A nanobody against an Smr domain-containing protein from Metamycoplasma

A surface that mixes hydrocarbon with charge poses a double problem: a binder must shield nonpolar side chains from water without stranding the polar groups beside them. The site studied here, on an Smr domain-containing protein from Metamycoplasma, combined a phenylalanine-rich loop with strands and a helix bearing both aliphatic and charged residues.

Target sequence: MKFNFFPMVLDLHGYDVNSATAAILNALYEFKQDEYNNYFDIIVGIGSGIIRQITEDLLDKEGYYWKNIGNNLAKIRVFKK

Starting nanobody: QLQLVESGGGLVQPGGSLRLSCEASGFFIIIYNVGWYRQAPGKQRELVAFISNGGNTDYADSVKGRFTISRDNAKNTVYLQMNSLRPEDTAIYYCAAWKFTQSESTAYWGKGTPVTVSS

Here is the predicted structure of the unmutated complex.
């Protein structure tokens, strides 16, 4: 697999719901302004699933296409609109 | 002043191992994504491994299973363990650090450490 030169990765390990929400919304704002990457990845972990659920809900609400990547559903790829 | 310094490069025979170090000074590496890049003569610089600010790792297919990236946040250092080295791994190796949430296009770069794999 080829990497982007500077991969855009948002790692939410250790975030609570409020911090993750703020980080995701800020990441979407930054991603909208980015001219180099057609996608970015969010690492949500495999714990209780609450961070994954709020991430999916926010992405849907904001109208972004996304899919799970990797073997364990811990990583979500978000695509440019 | 903010800088990254690579060390640990050298000459090694095929099948050998090296451990590269990337030490940050003037800033805390823990809040950055950190990647190891390499550039062979006449080739474009390419990312071979990176570690996210949260510790998630990923690798280029050409090095997967042979290289391991890790971080020691107490020493403000990121490592690249290179095993089963091949002549095609010969390059100058660079570390870089970048943040997701900044709109800046600039990453911090080290000056590089040369690695030669030859009999």
């Amino acid at each position: 697999m080829k990497f982007n030169f500077f991969p855009m990765v948002l790692d939410l390990h250790g975030y609570d719901v409020n911090s993750a929400t703020a980080a995701i919304l800020n990441a979407l704002y930054e991603f909208k302004q980015d001219e180099y990457n057609n996608y970015f990845d969010i690492i949500v972990g495999i714990g209780s699933g609450i961070i994954r659920q709020i991430t999916e809900d926010l992405l849907d609400k904001e109208g972004y296409y996304w899919k799970n990547i990797g073997n364990n559903l811990a990583k979500i790829r978000v695509f440019k609109k | 002043q903010l800088q990254l310094v690579e060390s640990g490069g050298g000459l090694v025979q095929p099948g050998g191992s090296l451990r590269l170090s990337c030490e940050a000074s003037g800033f805390f590496i823990i809040i950055y994504n950190v990647g190891w890049y390499r550039q062979a003569p006449g080739k474009q610089r390419e990312l071979v491994a990176f570690i996210s600010n949260g510790g998630n790792t990923d690798y280029a297919d050409s090095v997967k299973g042979r290289f391991t990236i890790s971080r020691d946040n107490a020493k403000n250092t990121v490592y690249l363990q290179m095993n089963s080295l091949r002549p095609e791994d010969t390059a100058i190796y660079y570390c870089a650090a970048w943040k997701f949430t900044q709109s800046e296009s600039t990453a911090y770069w080290g000056k590089g450490t040369p690695v030669t794999v030859s009999s």

Numbering ran sequentially along each chain, following no antibody scheme. All structures and changes in binding were computed, and none was measured. Each mutant was made from, and compared with, the best design so far, called the template.

1. G54D/F100L altered the binder's Gly54 in CDR2, whose backbone hydrogen-bonded to target Asp11, and Phe100 in CDR3, which lay against target Met8, Val9, Ala27 and Phe40. The pair was predicted to impair binding severely. No reliable complex emerged, but Asp54 may have repelled the target's aspartate, and leucine may have underfilled the nonpolar patch.

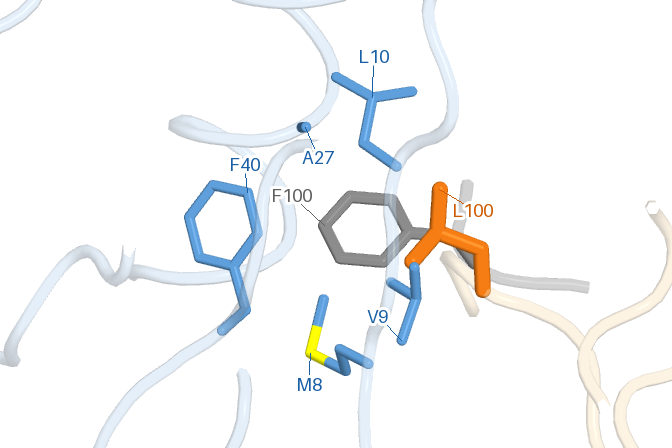
F100L is shown with the old side chain gray, the new one orange, and target Met8, Val9, Leu10, Ala27 and Phe40 blue. The close-ups each come from a single predicted structure, whose polar contacts are dashed; the text goes by what most predictions agree on, which may be fewer bonds.

2. F50H/D58Q/Y59I fell within CDR2. Phe50 covered target Phe3, Pro7 and Val9; Asp58 touched target Phe3 and formed a salt bridge with Lys75; Tyr59 grazed the same Phe3. Introduced into this binder, the set was a major setback for predicted binding. The mutant could not be placed with confidence, perhaps because it had given up both nonpolar surface and a charge pair.

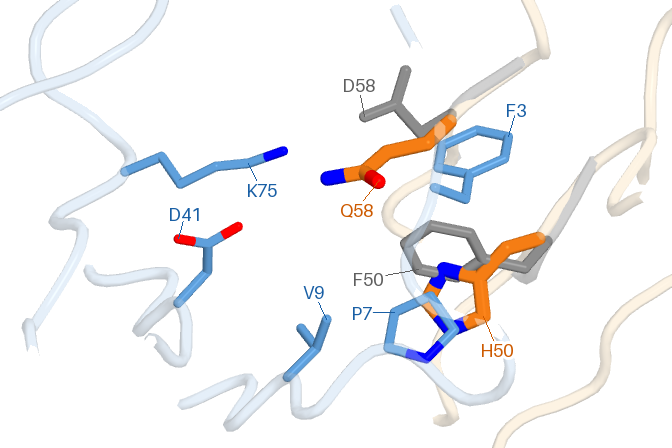
F50H/D58Q is overlaid on the template's pose beside target Phe3, Pro7, Val9 and Lys75.

3. N56F/T101G replaced Asn56 in CDR2, which rested on target Ile43, and Thr101 in CDR3, which brushed target Glu30. Binding was computed for the pair, which helped it. Phe56 met target Ile43 and Lys75 and bonded through its backbone to Asp11, while Gly101 skimmed target Met8. The ring plausibly covered the strands better, although the two effects were not separated. This mutant became the template.

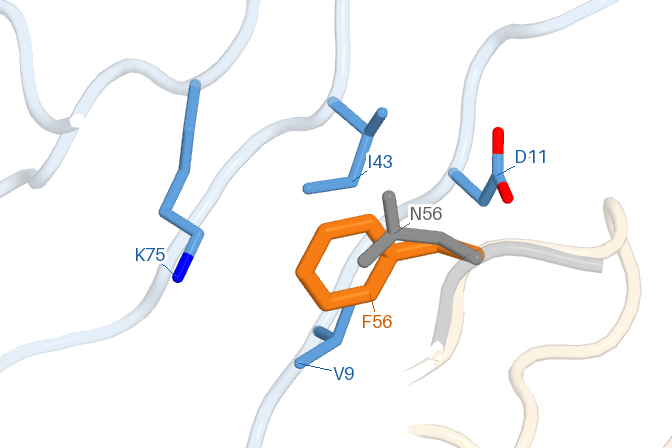
N56F is shown with target Val9, Asp11, Ile43 and Lys75.

4. G54L/F56S changed Gly54, now in light contact with target Asp11 and His13, and Phe56, which engaged target Asp11, Ile43 and Lys75. These changes were predicted to weaken binding greatly. No dependable structure resulted; serine presumably left the strands exposed, and leucine may have strained CDR2.

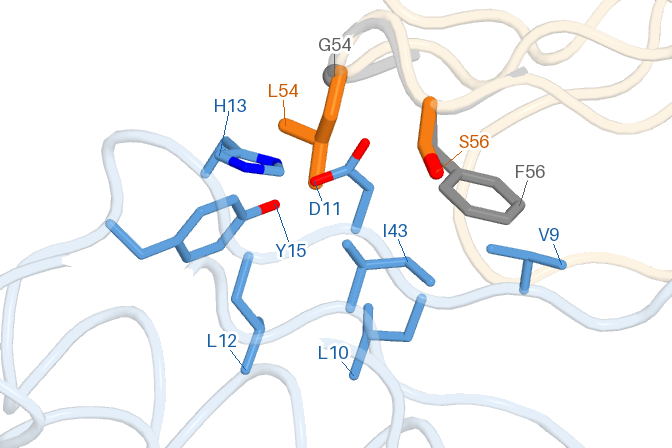
G54L/F56S is overlaid on the template's pose near target Asp11, His13, Tyr15 and Ile43.

5. Y59M/F100M replaced Tyr59, at the fringe of target Phe3, and Phe100, seated among target Met8, Val9, Leu10, Ala27, Glu30 and Phe40. In this binder, the pair was a setback for modelled binding. Met59 remained peripheral, while Met100 kept only Met8, Ala27 and Phe40 of those partners. A flexible thioether apparently filled the patch less completely than a ring.

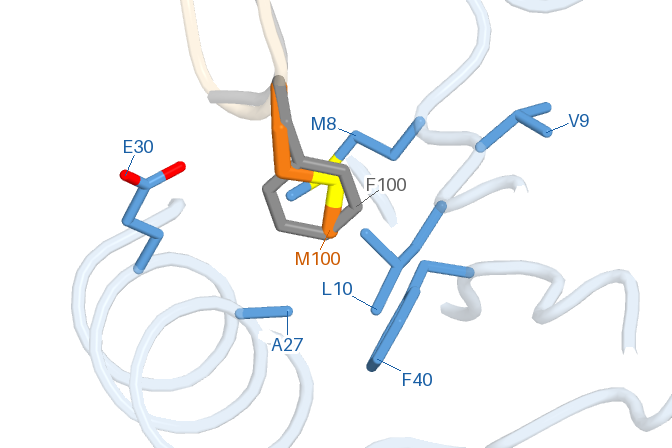
F100M is shown among target Met8, Val9, Leu10, Ala27, Glu30 and Phe40.

6. S52R/D58N/E104D altered Ser52 in CDR2, hydrogen-bonded to target Asp11; Asp58, against target Phe3; and Glu104 in CDR3, against target Phe5 and Phe6. When binding was modelled, the combination hurt it badly. The binder's position was left uncertain. Arginine may have been too long for its place, despite the acid nearby.

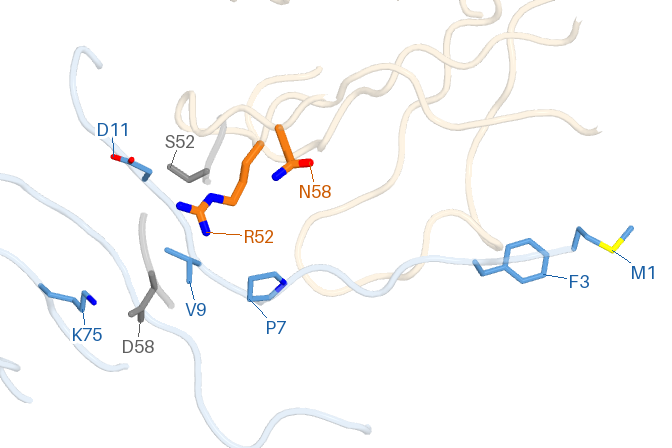
S52R/D58N is shown with target Phe3, Val9, Asp11 and Lys75.

7. D58L/E104R/A107G changed three residues facing the target's loop: Asp58 on Phe3, Glu104 on Phe5 and Phe6, and Ala107 of CDR3 on Phe6. Together they were predicted to improve binding. Leu58 reached target Phe3 and Pro7, Arg104 lay against target Phe6 and Tyr36, and binder Ser103 gained contact with Phe6. These gains seemingly outweighed the loss of steady contact at position 107 and of binder Trp98's hydrogen bond to the Pro7 backbone. All three changes entered the template.

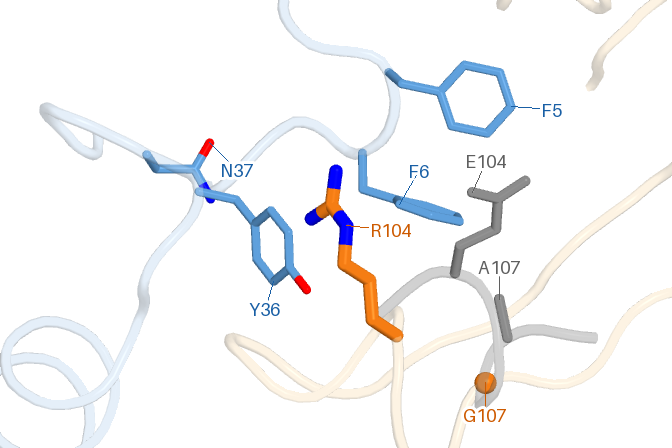
E104R/A107G is shown with target Phe5, Phe6, Tyr36 and Asn37.

8. S52R/L58F/G101N replaced Ser52, bonded to target Asp11; Leu58, against target Phe3 and Pro7; and Gly101, which grazed target Met8 and Glu30. Introduced together, they were a severe setback for predicted binding. No trustworthy arrangement was found. Every change added bulk, so crowding was a possible cause.

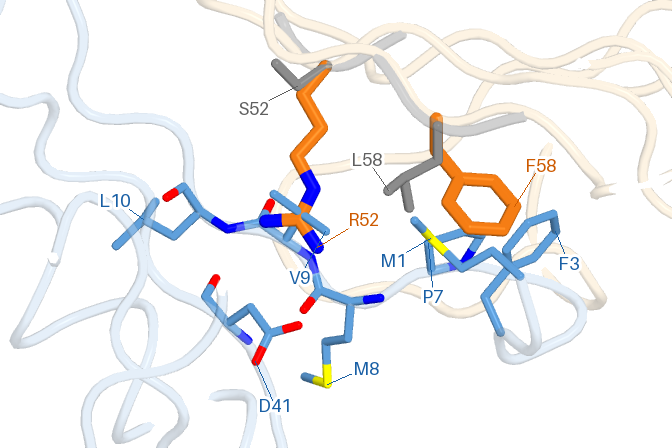
S52R/L58F is overlaid on the template's pose beside target Phe3, Pro7 and Val9.

9. W98S/R104S shortened two CDR3 residues: Trp98, which covered target Phe6 and Pro7, and Arg104, which met target Phe6 and Tyr36. Binding was computed for the pair, which hurt it greatly. Ser98 retained only Phe6, and Ser104 scarcely reached it. The binder shifted, its Asn33 gaining a bond to the target's Val9 backbone while framework Arg45 and Leu47 left target Phe5 and Phe3. The serines were probably too small to hold the loop in place.

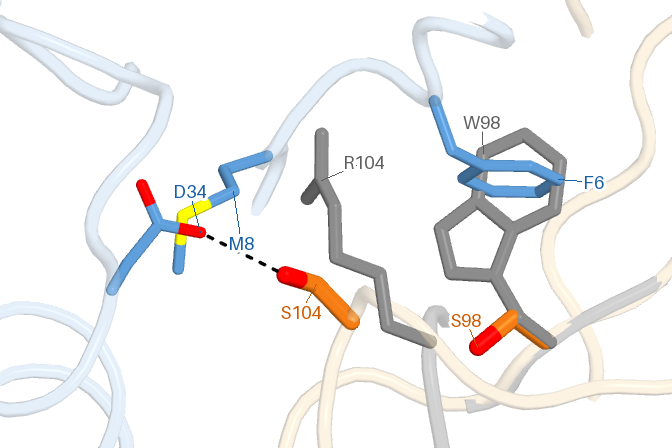
W98S/R104S is shown near target Phe6, Met8 and Asp34, with the template laid onto the mutant's pose.

10. N33D/F100L/S103G altered Asn33 in CDR1, which brushed target Val9; Phe100, in its patch between strands and helix; and Ser103, against target Phe6. The set was predicted to impair binding sharply. Asp33 stayed marginal, Gly103 left Phe6, and Leu100 lost target Val9, Leu10 and Phe40. The binder moved, forming CDR3 hydrogen bonds to target Asp11, Asn26 and Glu30 but losing CDR2 backbone bonds to Asp11. The new polar contacts apparently could not repay those losses.

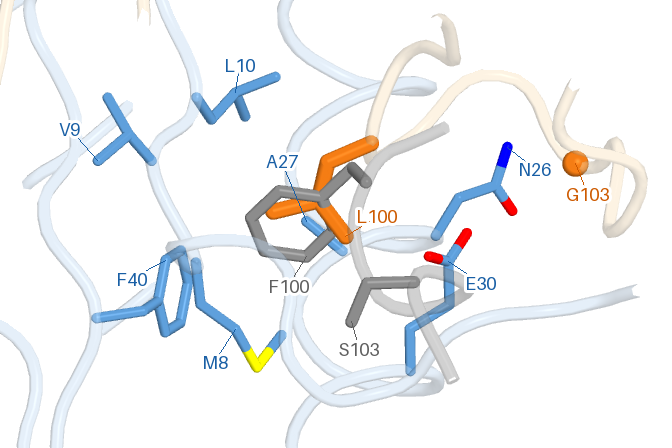
F100L/S103G is shown with target Met8, Val9, Asn26, Ala27, Glu30 and Phe40.

11. F50Y/N53H/L58F changed Phe50, on target Pro7 and Val9; Asn53, at the edge of target Asp11 and Tyr15; and Leu58, on target Phe3 and Pro7. In this binder, these CDR2 changes were a large setback for computed binding. No convincing complex was obtained, though two enlarged side chains may have competed for room around Pro7.

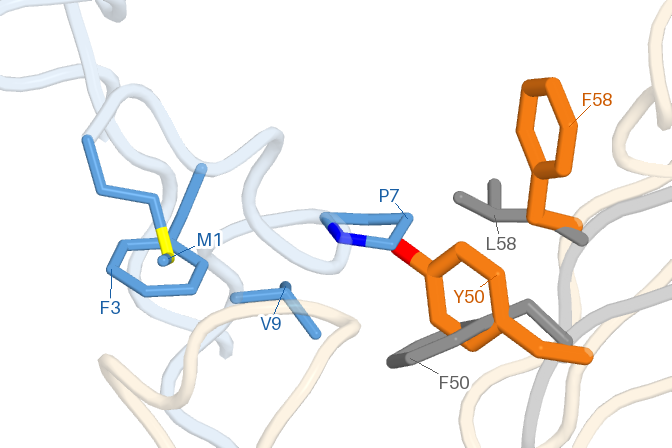
F50Y/L58F is shown with target Met1, Phe3, Pro7 and Val9.

12. Y59R/F100Y replaced Tyr59, which skimmed target Met1 and Phe3, and Phe100, in the patch around target Met8, Ala27 and Phe40. When binding was modelled, the pair hurt it severely. The geometry remained unresolved. Burying a hydroxyl in a largely nonpolar site may have been costly, although Arg59 could also have contributed.

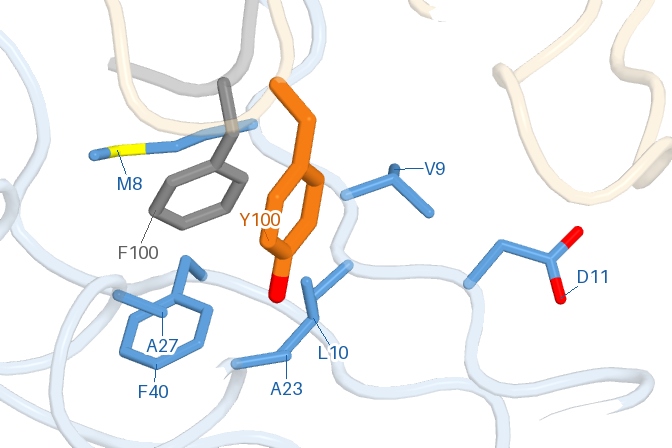
F100Y is overlaid on the template's pose among target Met8, Leu10, Ala23, Ala27 and Phe40.

13. L58D/W98S/R104E altered Leu58, against target Phe3 and Pro7; Trp98, against target Phe6 and Pro7; and Arg104, against target Phe6 and Tyr36. The combination was predicted to make binding much weaker. Asp58 formed a salt bridge with target Lys75, but Ser98 kept only Phe6, Glu104 turned to target Phe5, and framework Tyr37 lost Phe6. Poorer enclosure of the target's loop was the likely cost.

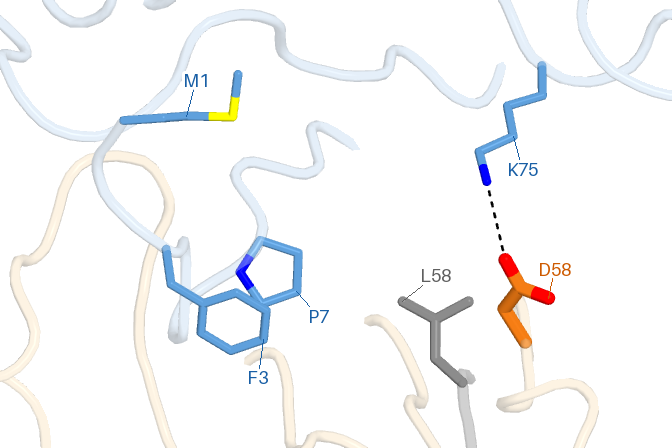
L58D is shown with target Met1, Phe3, Pro7 and Lys75.

14. G54Y/G55F placed rings on two CDR2 glycines: Gly54, lightly touching target Asp11 and His13, and Gly55, whose backbone bonded to Asp11. Introduced into the template, they were a major setback for predicted binding. No reliable placement emerged. This stretch may have needed the compactness or backbone freedom of glycine.

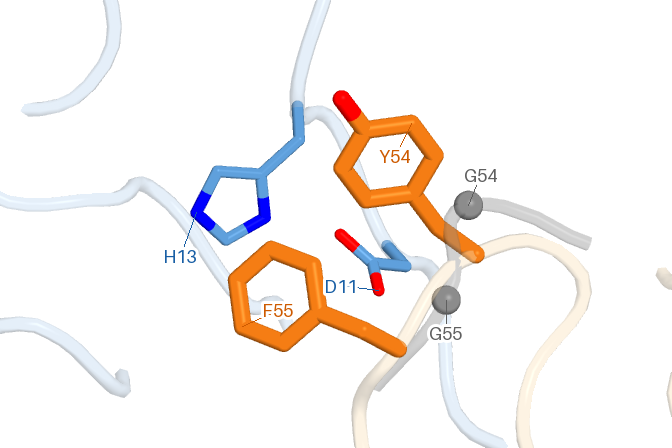
G54Y/G55F is shown with target Asp11 and His13.

15. S52V/L58D/G107A changed Ser52, bonded to target Asp11; Leu58, on target Phe3 and Pro7; and Gly107, which had no steady partner. Binding was computed for the set, which helped it. Val52 rested on target Val9, Asp58 kept Phe3 and paired with target Lys75, and Ala107 regained target Phe6. Binder Phe50 recovered Phe3, and Trp98 its bond to the Pro7 backbone. The closer fit apparently outweighed the bonds to Asp11 lost from positions 52 and 55. This mutant became the template.

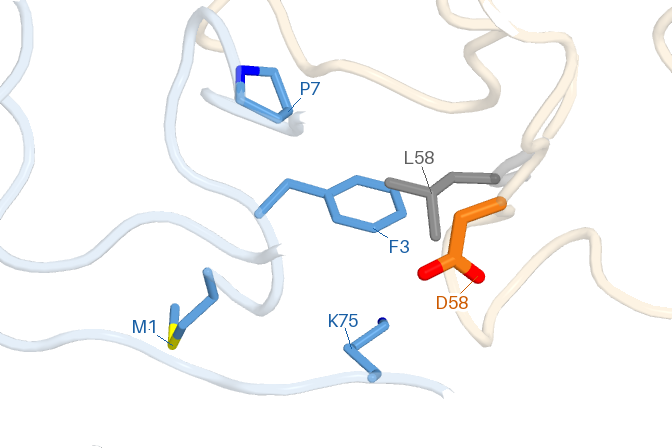
L58D is drawn beside target Met1, Phe3, Pro7 and Lys75.

16. G54R/W98S/G101T replaced Gly54, which grazed target Asp11; Trp98, which covered target Phe6 and Pro7 and bonded to the latter's backbone; and Gly101, which brushed target Met8 and Glu30. These changes were predicted to impair binding greatly. The model gave no dependable interface, but removal of the indole and added bulk at position 54 were both plausible causes.

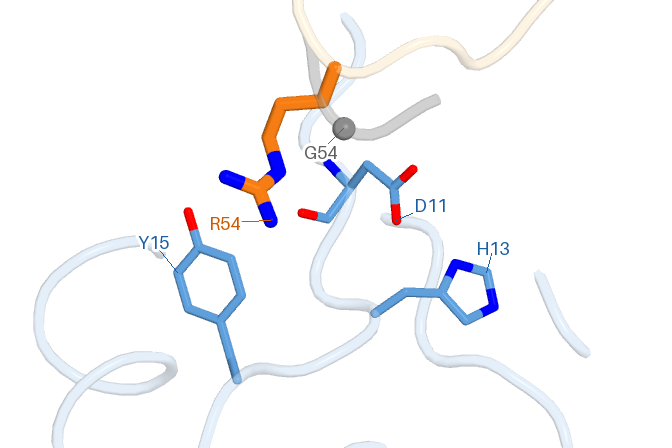
G54R is shown with target Asp11, His13 and Tyr15.

17. F56V/S103F/R104I altered Phe56, spread over target Val9, Asp11 and Ile43; Ser103, on target Phe6; and Arg104, on target Phe6 and Tyr36. In this binder, the set was a severe setback for modelled binding. Val56 retained only Ile43, neither Phe103 nor Ile104 held a steady contact, and binder Phe100 lost target Val9 and Glu30. Hydrophobicity seemed of little use without suitable shape and reach.

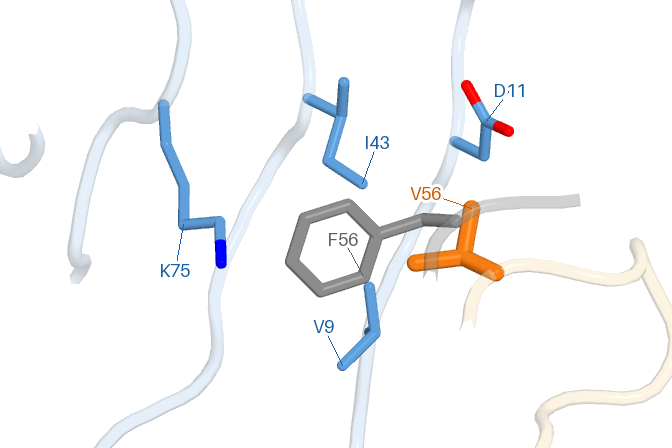
F56V is shown with target Val9, Asp11, Ile43 and Lys75.

18. G55E/F56D/W98L changed Gly55, just touching target Asp11; Phe56, on target Val9, Asp11 and Ile43; and Trp98, on target Phe6 and Pro7. When binding was computed, the combination hurt it badly. No credible complex resulted. Two carboxylates near Asp11 may have been repelled, and leucine could not supply the indole's hydrogen bond.

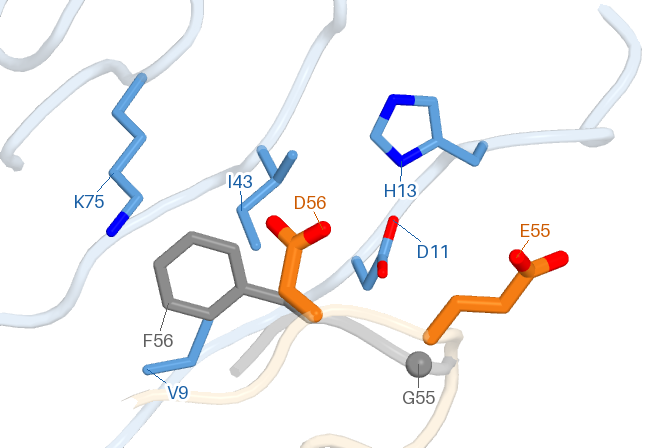
G55E/F56D is shown with target Val9, Asp11, His13, Ile43 and Lys75.

The best design was mutant 15, which differed from the start by S52V/N56F/T101G/E104R. It was predicted to bind far better than the starting nanobody, and its interface was modelled with confidence.

Final sequence: QLQLVESGGGLVQPGGSLRLSCEASGFFIIIYNVGWYRQAPGKQRELVAFIVNGGFTDYADSVKGRFTISRDNAKNTVYLQMNSLRPEDTAIYYCAAWKFGQSRSTAYWGKGTPVTVSS

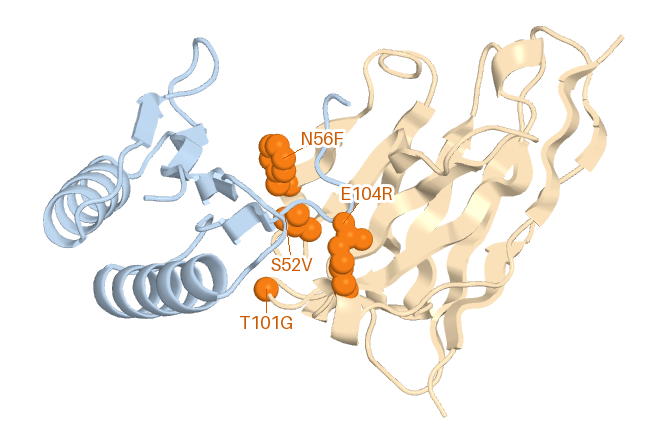
The whole final complex is shown with the target pale blue, the binder pale orange, and side chains differing from the start as orange spheres.

Because changes always came in groups, preferences at single positions remained inferences. The predictions favored an aromatic enclosure for the target's loop from Phe3 to Pro7, built from binder Tyr37, Phe50, Trp98 and Trp109 together with Leu47. Tyr37 and Trp98 also bonded to the loop's backbone, while Ser103, Arg104 and Ala107 closed around target Phe6. Over the strands and helix, the predictions favored phenylalanine at binder positions 56 and 100, with a compact residue such as valine at 52. Position 58 accommodated either aspartate, paired with target Lys75, or leucine, against the loop.

The predictions disfavored mutants that replaced Gly54, put arginine at 52 or phenylalanine at 58, made the ring at 50 or 100 more polar, or set acids beside target Asp11. They also consistently disfavored those that exchanged the rings at 56, 98 or 100 for smaller side chains.